The target was a metal-binding protein from Cyanobacteriota.

Target sequence: MPKSILFICRSCHGSEQRPPEQPADGEALCDRIQTLHQTWSRQSELEVRGVDCLWTCDHPCSIALAADHKPTYALAKISVTDSNHGEIAEAVLQLSERYLDSKSGTFPWKQFPKVLQTEFVACVPPLNTSD

Starting minibinder sequence: GLSKANQRIIAAMTLFALRQSGYKNPDNIKITSRKEDEDTYVADIKFGDGFTVRFFSKDPEALPSSDPEETKELQKEIDELYEELKKENQ

Backbone model:
């Protein structure tokens, strides 16, 4: 069983001005990540879980990385477009690889892929643990 | 100050993080903030039972502040969303 989960909000829109008939940008991002994950060398270590709405509908795309003994990282306001959702999907898996490789689950925010250094990054440090 | 839209994002991210850590009590928040380096700001939301959620941003206007009115408003947003998430899990 995977010990780590990547959550992706499928209902998030990357732009408030998108046409109403277009699929949500979060849905496109989630599908692309799930496709990349199918052949990803670390597939068994990470569950990719699409969810309907983790946040309010008023924000752009959101993701989160969580594991039982690691801090939870949550990112919001990821500007996903038709032209960049492939780049963002690859960046999300690069971030996930760093999370998997880190024993503590932490690493410097400035080492995130540039496209994921959004204005909203949250980290919940482990409470009551020095391990 | 912190916009209503940003309050909702922060509340949602906070509750998601709390849920992943075991659905702790989201009451009695205290907020501290600081400039970490030239282009990085940090805000910590500490709860009464000791849990802390840390936010990073290049824009200090995107982070919650220790202002008592803003703290009270953010606590209300967290409470509202927490009740909504409890319904979802039932």
């Amino acid at each position: 069983m995977p010990k780590s989960i990547l959550f992706i909000c499928r209902s998030c829109h990357g732009s408030e001005q998108r046409p109403p008939e277009q699929p949500a940008d979060g849905e496109a991002l989630c599908d692309r990540i799930q496709t990349l994950h199918q052949t990803w060398s670390r597939q068994s270590e990470l569950e990719v879980r699409g969810v309907d709405c983790l946040w309010t509908c008023d924000h752009p795309c959101s993701i989160a990385l969580a594991a039982d003994h690691k801090p939870t990282y949550a990112l919001a306001k990821i500007s996903v477009t038709d032209s960049n959702h492939g780049e963002i999907a690859e960046a999300v898996l690069q971030l996930s690889e760093r999370y998997l490789d880190s024993k503590s689950g932490t690493f410097p925010w400035k080492q995130f892929p540039k496209v994921l250094q959004t204005e909203f990054v949250a980290c919940v440090p482990p409470l009551n643990t020095s391990d | 100050g912190l916009s209503k839209a940003n309050q909702r994002i922060i509340a949602a991210m906070t509750l998601f993080a709390l849920r992943q850590s075991g659905y702790k009590n989201p009451d009695n928040i205290k907020i501290t903030s600081r400039k970490e380096d030239e282009d990085t700001y940090v805000a910590d939301i500490k709860f009464g039972d000791g849990f802390t959620v840390r936010f990073f941003s290049k824009d200090p206007e995107a982070l919650p502040s220790s202002d008592p009115e803003e703290t009270k408003e953010l606590q209300k947003e967290i409470d509202e969303l927490y009740e909504e998430l409890k319904k979802e899990n039932q």

None of these binders was made or assayed, and all structures and binding effects are computed predictions.

The first design introduced Thr52Met into the binder's third strand and was predicted to be neutral. Thr52 had only grazed target Val124 and Pro125, whereas the longer methionine packed against Pro125. This added contact brought no evident benefit, so the starting sequence remained the template, the best design so far and the basis for the next mutation and comparison.

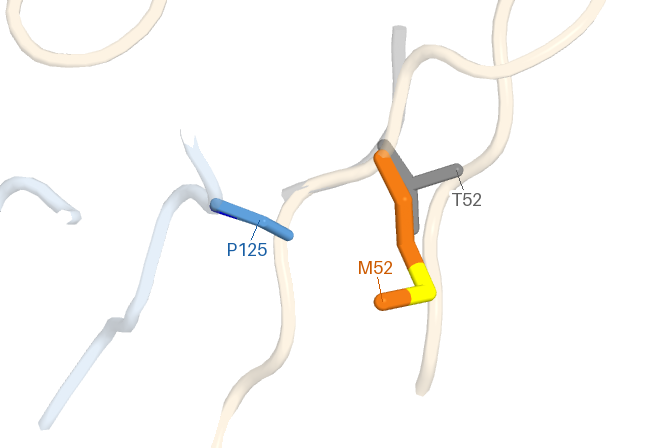
Thr52Met beside target Pro125, with the old side chain in gray, the new one in orange and the target residue in blue. Throughout, dashed lines are the polar contacts of just the one model drawn; the text counts only contacts that most of the models share.

Lys72Glu, in the binder's second helix, left the modelled interaction essentially unchanged. Neither lysine nor glutamate made a lasting contact with the target, which probably explains why even a reversal of charge was tolerated. The mutation was not retained.

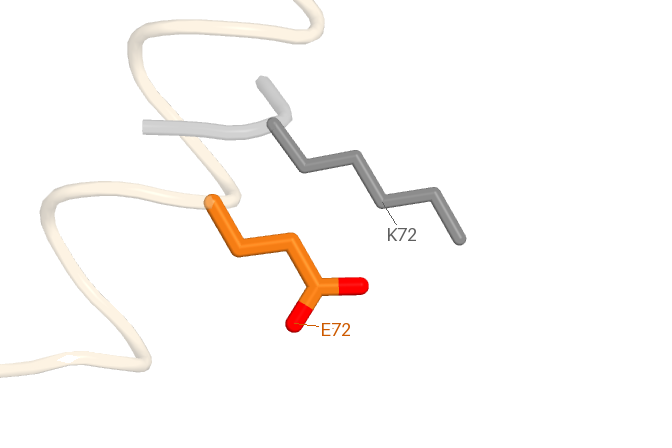
Lys72Glu, with no target residue near enough to be drawn.

In the first helix, Gln20Thr was predicted to be neutral. Glutamine had rested against target Phe7, while the shorter threonine only brushed target Thr72. Some contacts elsewhere also disappeared, including that of binder Phe16 with target Phe7. These losses carried no apparent cost, but there was no gain to carry forward.

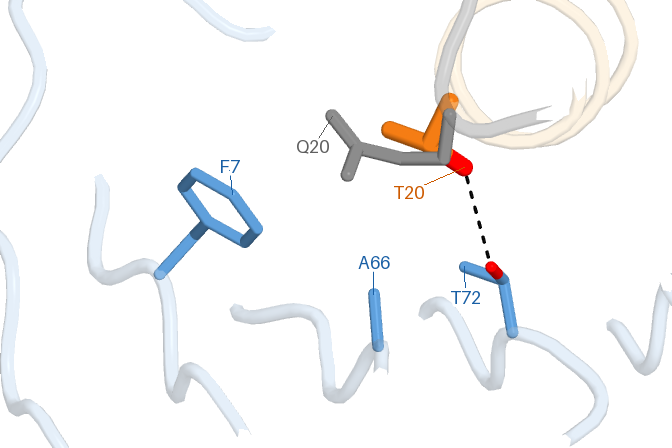
Gln20Thr with target Phe7, Ala66 and Thr72.

The next design, Thr52Pro, made little difference to the modelled interaction. Like threonine, proline lay only loosely against the target around Val124 and Pro125. Other contacts shifted, with binder Phe51 moving from target Leu127 to Pro125. Proline lacks a backbone amide hydrogen and often disrupts strands, but this position appeared to accommodate it. The template was unchanged.

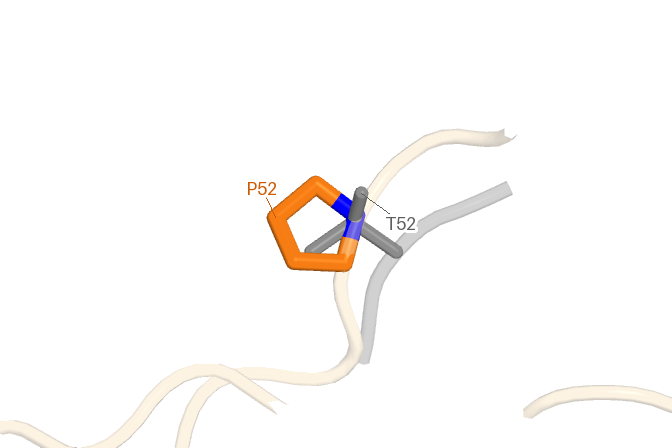
Thr52Pro, with no target residue within drawing distance.

With Asp59Asn, in the loop after the third strand, the modelled interaction got stronger. Aspartate had placed a negative charge near target Glu119. Asparagine, similar in size but uncharged, formed a hydrogen bond to that glutamate, and binder Ala62 also came to pack against it. The gain most likely came from exchanging a repulsion for an attraction. This design became the template.

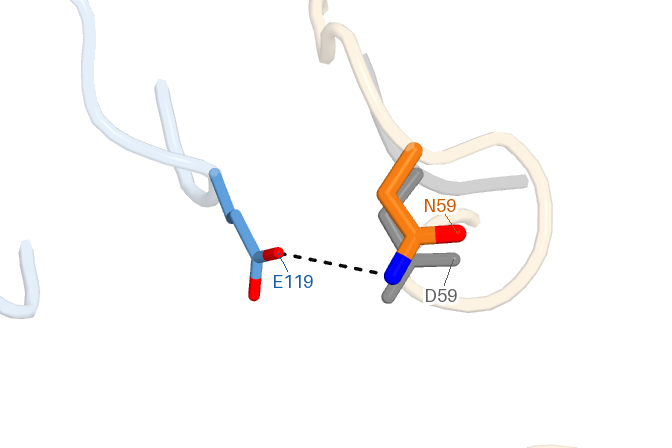
Asp59Asn beside target Glu119.

Ile10Met/Phe51Leu/Phe55Val combined one mutation in the first helix with two in the third strand and was predicted to be deleterious. Met10 still met target Phe120 and Val55 still met target Ala122, but Leu51 lost target Val124 while keeping Leu127. Smaller side chains may have covered this nonpolar surface less fully than the aromatic rings, although no single mutation could be blamed. All three were discarded.

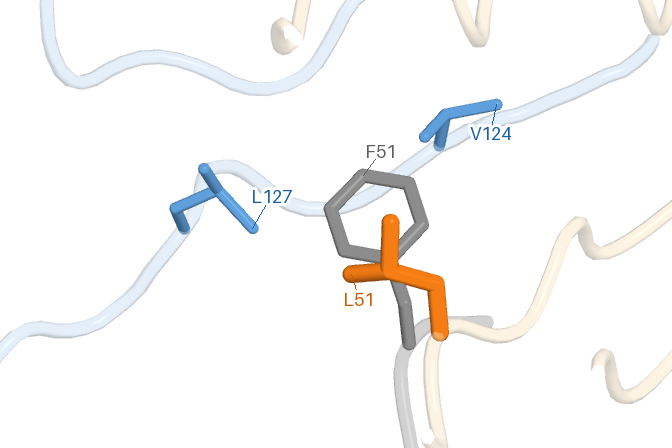
Phe51Leu with target Val124 and Leu127.

Thr52Met was then made in the template containing Asn59, where it was predicted to be neutral. As before, methionine turned a glancing approach to target Pro125 into a packing contact. The same result in two backgrounds suggested that this contact was worth little, and Thr52 stayed.

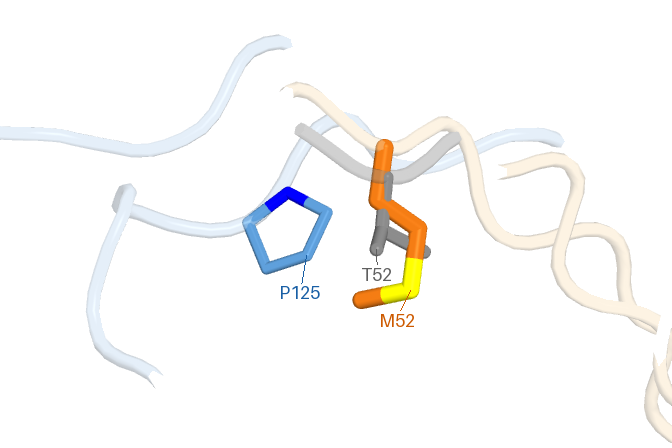
Thr52Met next to target Pro125.

When Asn6Gln lengthened a side chain in the first helix, the modelled interaction got weaker. Asparagine had packed against target Phe120, which glutamine scarcely reached. Binder Ile9 also lost target Lys77, and the hydrogen bond from binder Asn59 to target Glu119 disappeared. Since the amide group was conserved, the extra methylene probably spoiled the fit. Asn6 was kept.

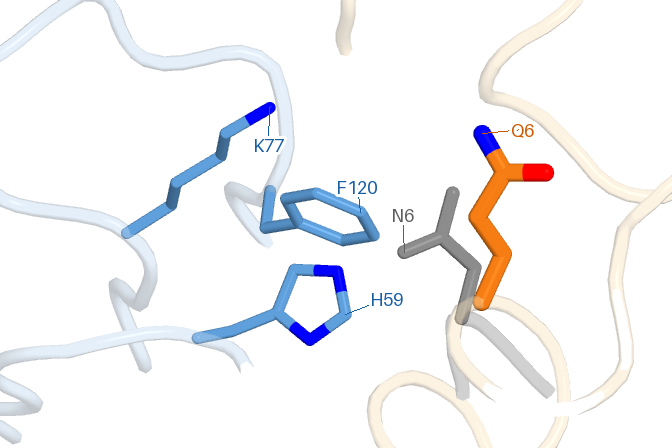
Asn6Gln with target His59, Lys77 and Phe120.

Phe56Met, in the third strand, was predicted to be neutral. Methionine gave up side-chain packing with target Val121 but preserved the backbone hydrogen bond to it, along with the contact with target Trp109. An aromatic ring therefore seemed unnecessary where the binder's strand paired with the target's. The template stayed as it was.

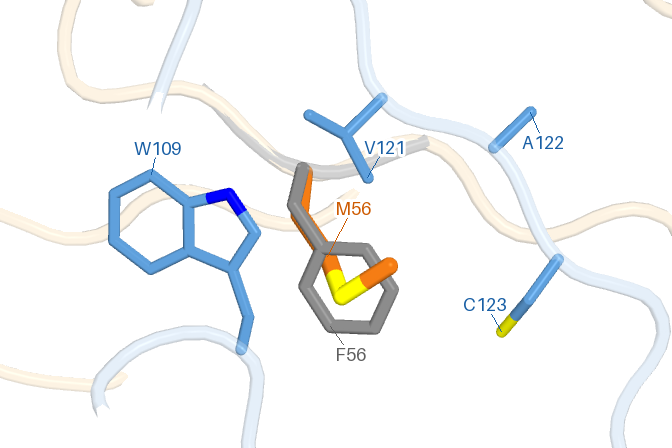
Phe56Met with target Trp109, Val121, Ala122 and Cys123.

Phe16Arg/Asp39His/Lys58Glu altered the first helix and two loops, and the modelled interaction got weaker. Phe16 had occupied a hydrophobic patch formed by target Phe7, Leu54, Trp55 and Ala64, whereas the charged arginine only skimmed Cys53, Trp55 and Ser62. Replacing Asp39 removed a salt bridge to target Lys110, while Glu58 still lay against target Trp109. Lost packing and lost charge pairing were both plausible causes, but the design could not separate them and was dropped.

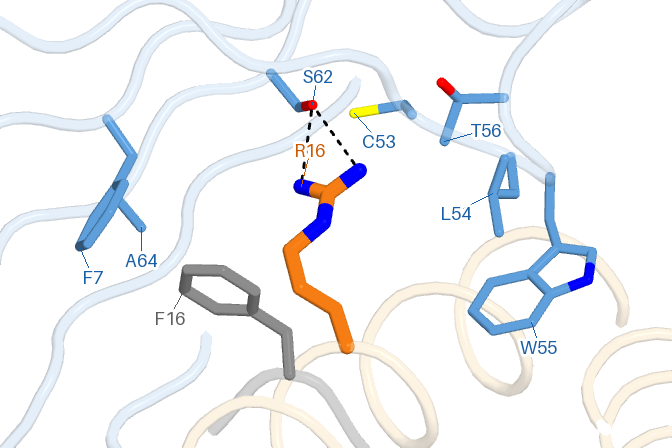
Phe16Arg among target residues including Phe7, Leu54, Trp55 and Ala64.

The single loop mutation Lys58Leu was predicted to be deleterious. Leucine packed against target Trp109 as lysine had, and the only contact lost was between binder Ile9 and target Lys77. The local contacts did not explain the result, and the template kept its lysine.

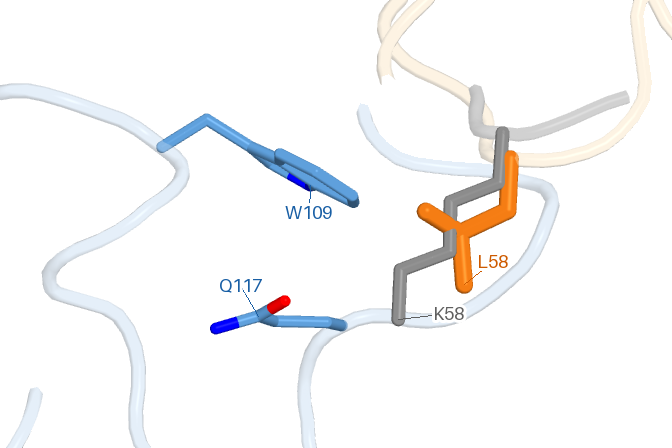
Lys58Leu with target Trp109 and Gln117.

Met13Ile, in the first helix, made the modelled interaction weaker. Methionine had reached across target Trp55, Ala74, Leu75, Ala76, Phe120 and Val121, of which isoleucine retained only Ala76. Both side chains are hydrophobic, so shape was the likely difference: flexible, unbranched methionine can extend into spaces that a β-branched residue cannot. Met13 was retained.

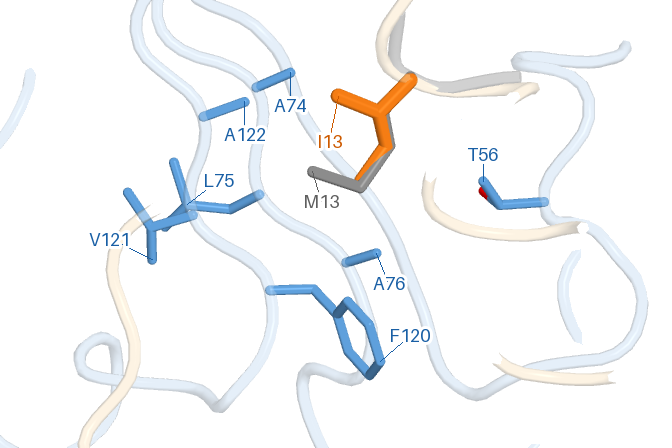
Met13Ile among target residues including Ala74, Leu75, Ala76, Phe120 and Val121.

The loop mutation Lys58Asn was predicted to be neutral and was not adopted. Asparagine exchanged packing against target Trp109 for a hydrogen bond to the backbone of target Gln117. Elsewhere, binder Phe51 gained target Pro125, while binder Phe16 lost target Phe7 and binder Asp39 lost its salt bridge. The gains and losses may have cancelled. Together with the leucine result, this suggested that position 58 accepted a polar amide more readily than a purely nonpolar side chain.

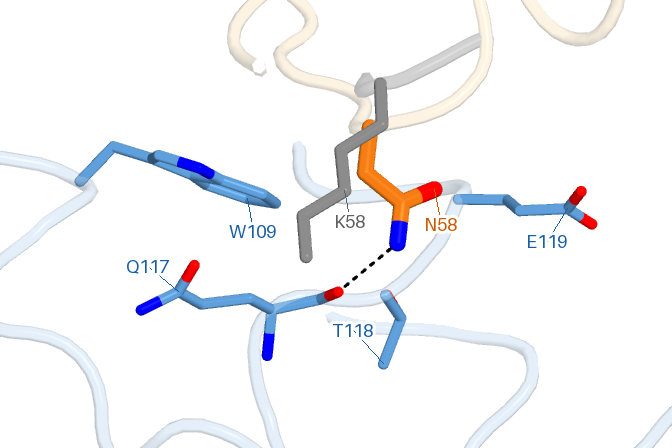
Lys58Asn with target Trp109, Gln117, Thr118 and Glu119.

With Ala12Ser/Thr52Pro/Phe56Ile, the modelled interaction stayed about the same. Ser12, in the first helix, lay against target Trp55 as alanine had, and Pro52 remained at the margin of the interface. Ile56 behaved like the earlier methionine, keeping target Trp109 and the backbone hydrogen bond to target Val121. The combination appeared to be tolerated but did not replace the template.

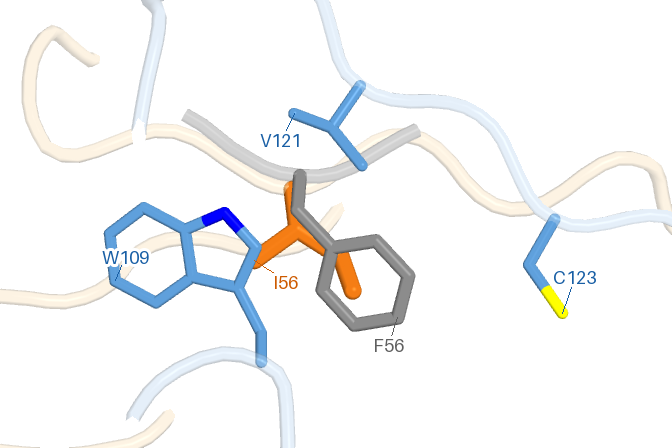
Phe56Ile with target Trp109, Val121 and Cys123.

Met13Phe/Phe16Tyr/Phe56Tyr was predicted to be strongly deleterious. Phe13 touched target Ala74, Ala76 and Ala122 but lacked methionine's contacts with Trp55, Leu75, Phe120 and Val121. Tyr16 made no stable contact, and binder Phe51 lost target Val124 and Leu127. Tyr56 preserved the contacts of phenylalanine. The helix mutations were thus the likelier cause, perhaps because a rigid ring at 13 and a hydroxyl at 16 fitted the hydrophobic surface poorly, but neither was examined alone. The design was set aside.

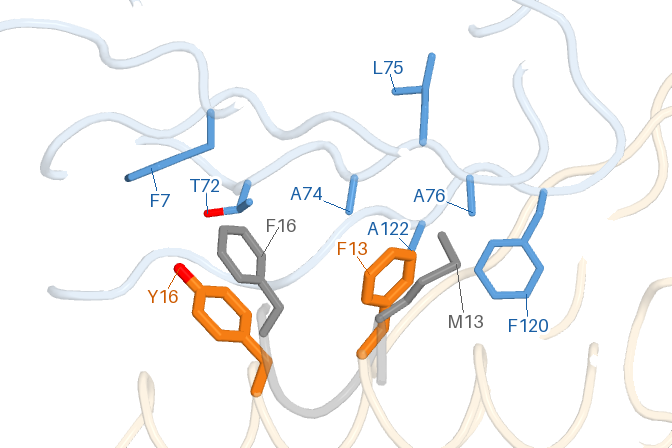
Met13Phe/Phe16Tyr among target residues including Phe7, Ala74, Ala76, Phe120 and Ala122.

Ile9Val shortened a side chain in the first helix, and the modelled interaction got stronger. Isoleucine had packed against target Lys77 and Phe120; valine kept Phe120 and met the target loop residues Thr56, Asp58 and His59. Binder Ala5 and Ala17 gained target Asp58 and Thr72, respectively, and binder Asn6 formed a hydrogen bond to target His59. The smaller residue may have let the helix settle more closely, outweighing losses such as that of binder Phe16 with target Trp55. This design, carrying Ile9Val/Asp59Asn, became the template.

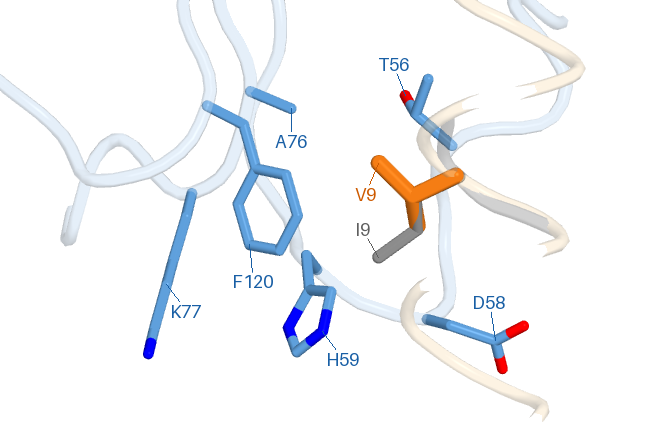
Ile9Val with target Thr56, Asp58, His59, Ala76, Lys77 and Phe120.

After Phe56Asp, the modelled interaction was far weaker. Phenylalanine had packed against target Trp109 and Val121, but the variant could not be placed reliably on the target, so its contacts were unknown. Methionine and isoleucine had been tolerated here, making loss of the ring an unlikely explanation. More probably, a carboxylate was costly to bury beside these nonpolar residues. The mutation was rejected.

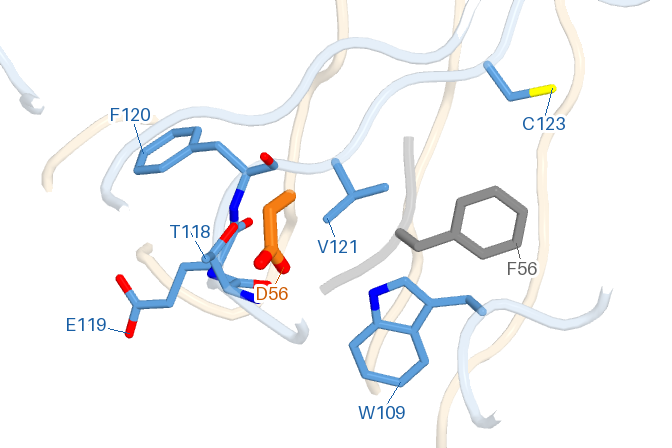
Phe56Asp superimposed on the template's pose, with target residues including Trp109, Glu119 and Val121.

Glu38Asp/Thr52Met/Phe56Thr was predicted to be neutral. Binder loop residue 38 had no persistent target contact in either form, and Met52 again reached target Pro125. The binder's new Thr56 maintained packing with target Trp109 and the backbone hydrogen bond to Val121, suggesting that a small, uncharged polar residue could serve here. The template was unchanged.

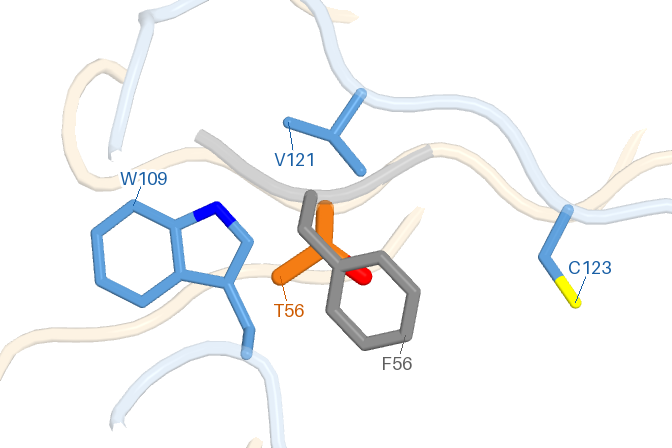
Phe56Thr with target Trp109, Val121 and Cys123.

Ala12Gly/Ala17Gly/Phe56Thr, with two mutations in the first helix and one in the third strand, was predicted to be beneficial. Ala12 had packed against target Trp55, and Ala17 against target Thr72 and Val124, whereas the glycines only brushed these residues. Binder Thr56 kept target Trp109 and the backbone hydrogen bond. Binder Phe51 gained target Pro125, but binder Asn59 lost its hydrogen bond to target Glu119 and binder Leu81 lost target Trp55. These contacts did not readily explain the gain. Glycine usually destabilizes helices, though here it might have allowed a closer approach. No mutation could be credited individually, and all three entered the template.

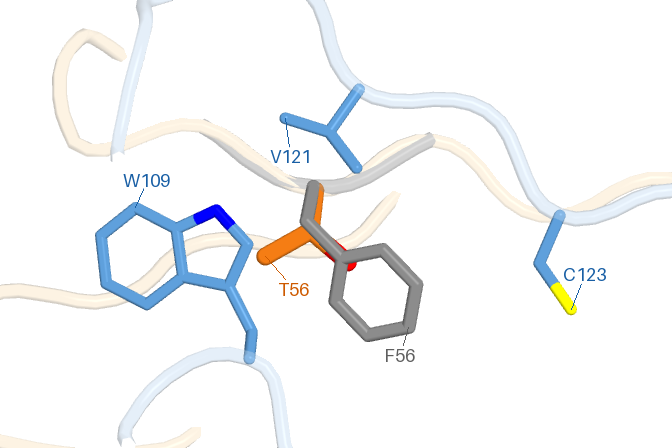
Phe56Thr beside target Trp109, Val121 and Cys123.

The best design overall was therefore Ile9Val/Ala12Gly/Ala17Gly/Phe56Thr/Asp59Asn. Its modelled interaction was far stronger than that of the starting binder, and its interface was predicted with confidence.

Final sequence: GLSKANQRVIAGMTLFGLRQSGYKNPDNIKITSRKEDEDTYVADIKFGDGFTVRFTSKNPEALPSSDPEETKELQKEIDELYEELKKENQ

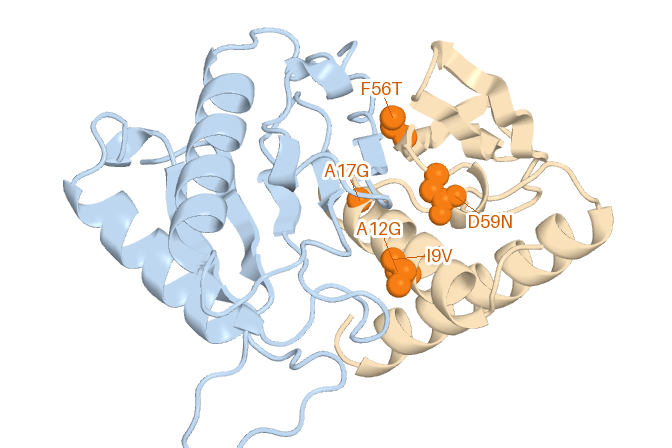
The final complex, with the target in pale blue, the binder in pale orange and the side chains that differ from the start as orange spheres.

For this target, the predictions favored a binder that laid a helix on a largely hydrophobic surface and paired a strand with the target's own. In the helix, they favored flexible Met13 against target Ala74 to Ala76 and Phe120 to Ala122, and nonpolar Phe16 against target Phe7, Leu54 and Ala64. Compact residues suited the surrounding positions: Asn6 and Val9 near target His59 and Phe120, and glycines at 12 and 17, although the glycines were supported only in combination.

In the modelled strand, binder residues 54 and 56 made backbone hydrogen bonds to target Cys123 and Val121, while binder Phe51, Val53 and Phe55 covered nonpolar residues from target Ala122 to Leu127. Binder position 56 accepted several uncharged side chains against target Trp109, and position 52 was permissive. In the loops, the predictions favored uncharged Asn59 beside target Glu119. Binder Asp39 paired with target Lys110, but one design lost that salt bridge without a net penalty.

The predictions argued against aspartate at binder position 56 or 59, isoleucine at 13, glutamine at 6 and leucine at 58. With less certainty, because the mutations came in groups, they also disfavored an aromatic ring at 13, a charge or hydroxyl at 16, and smaller replacements for Phe51 and Phe55.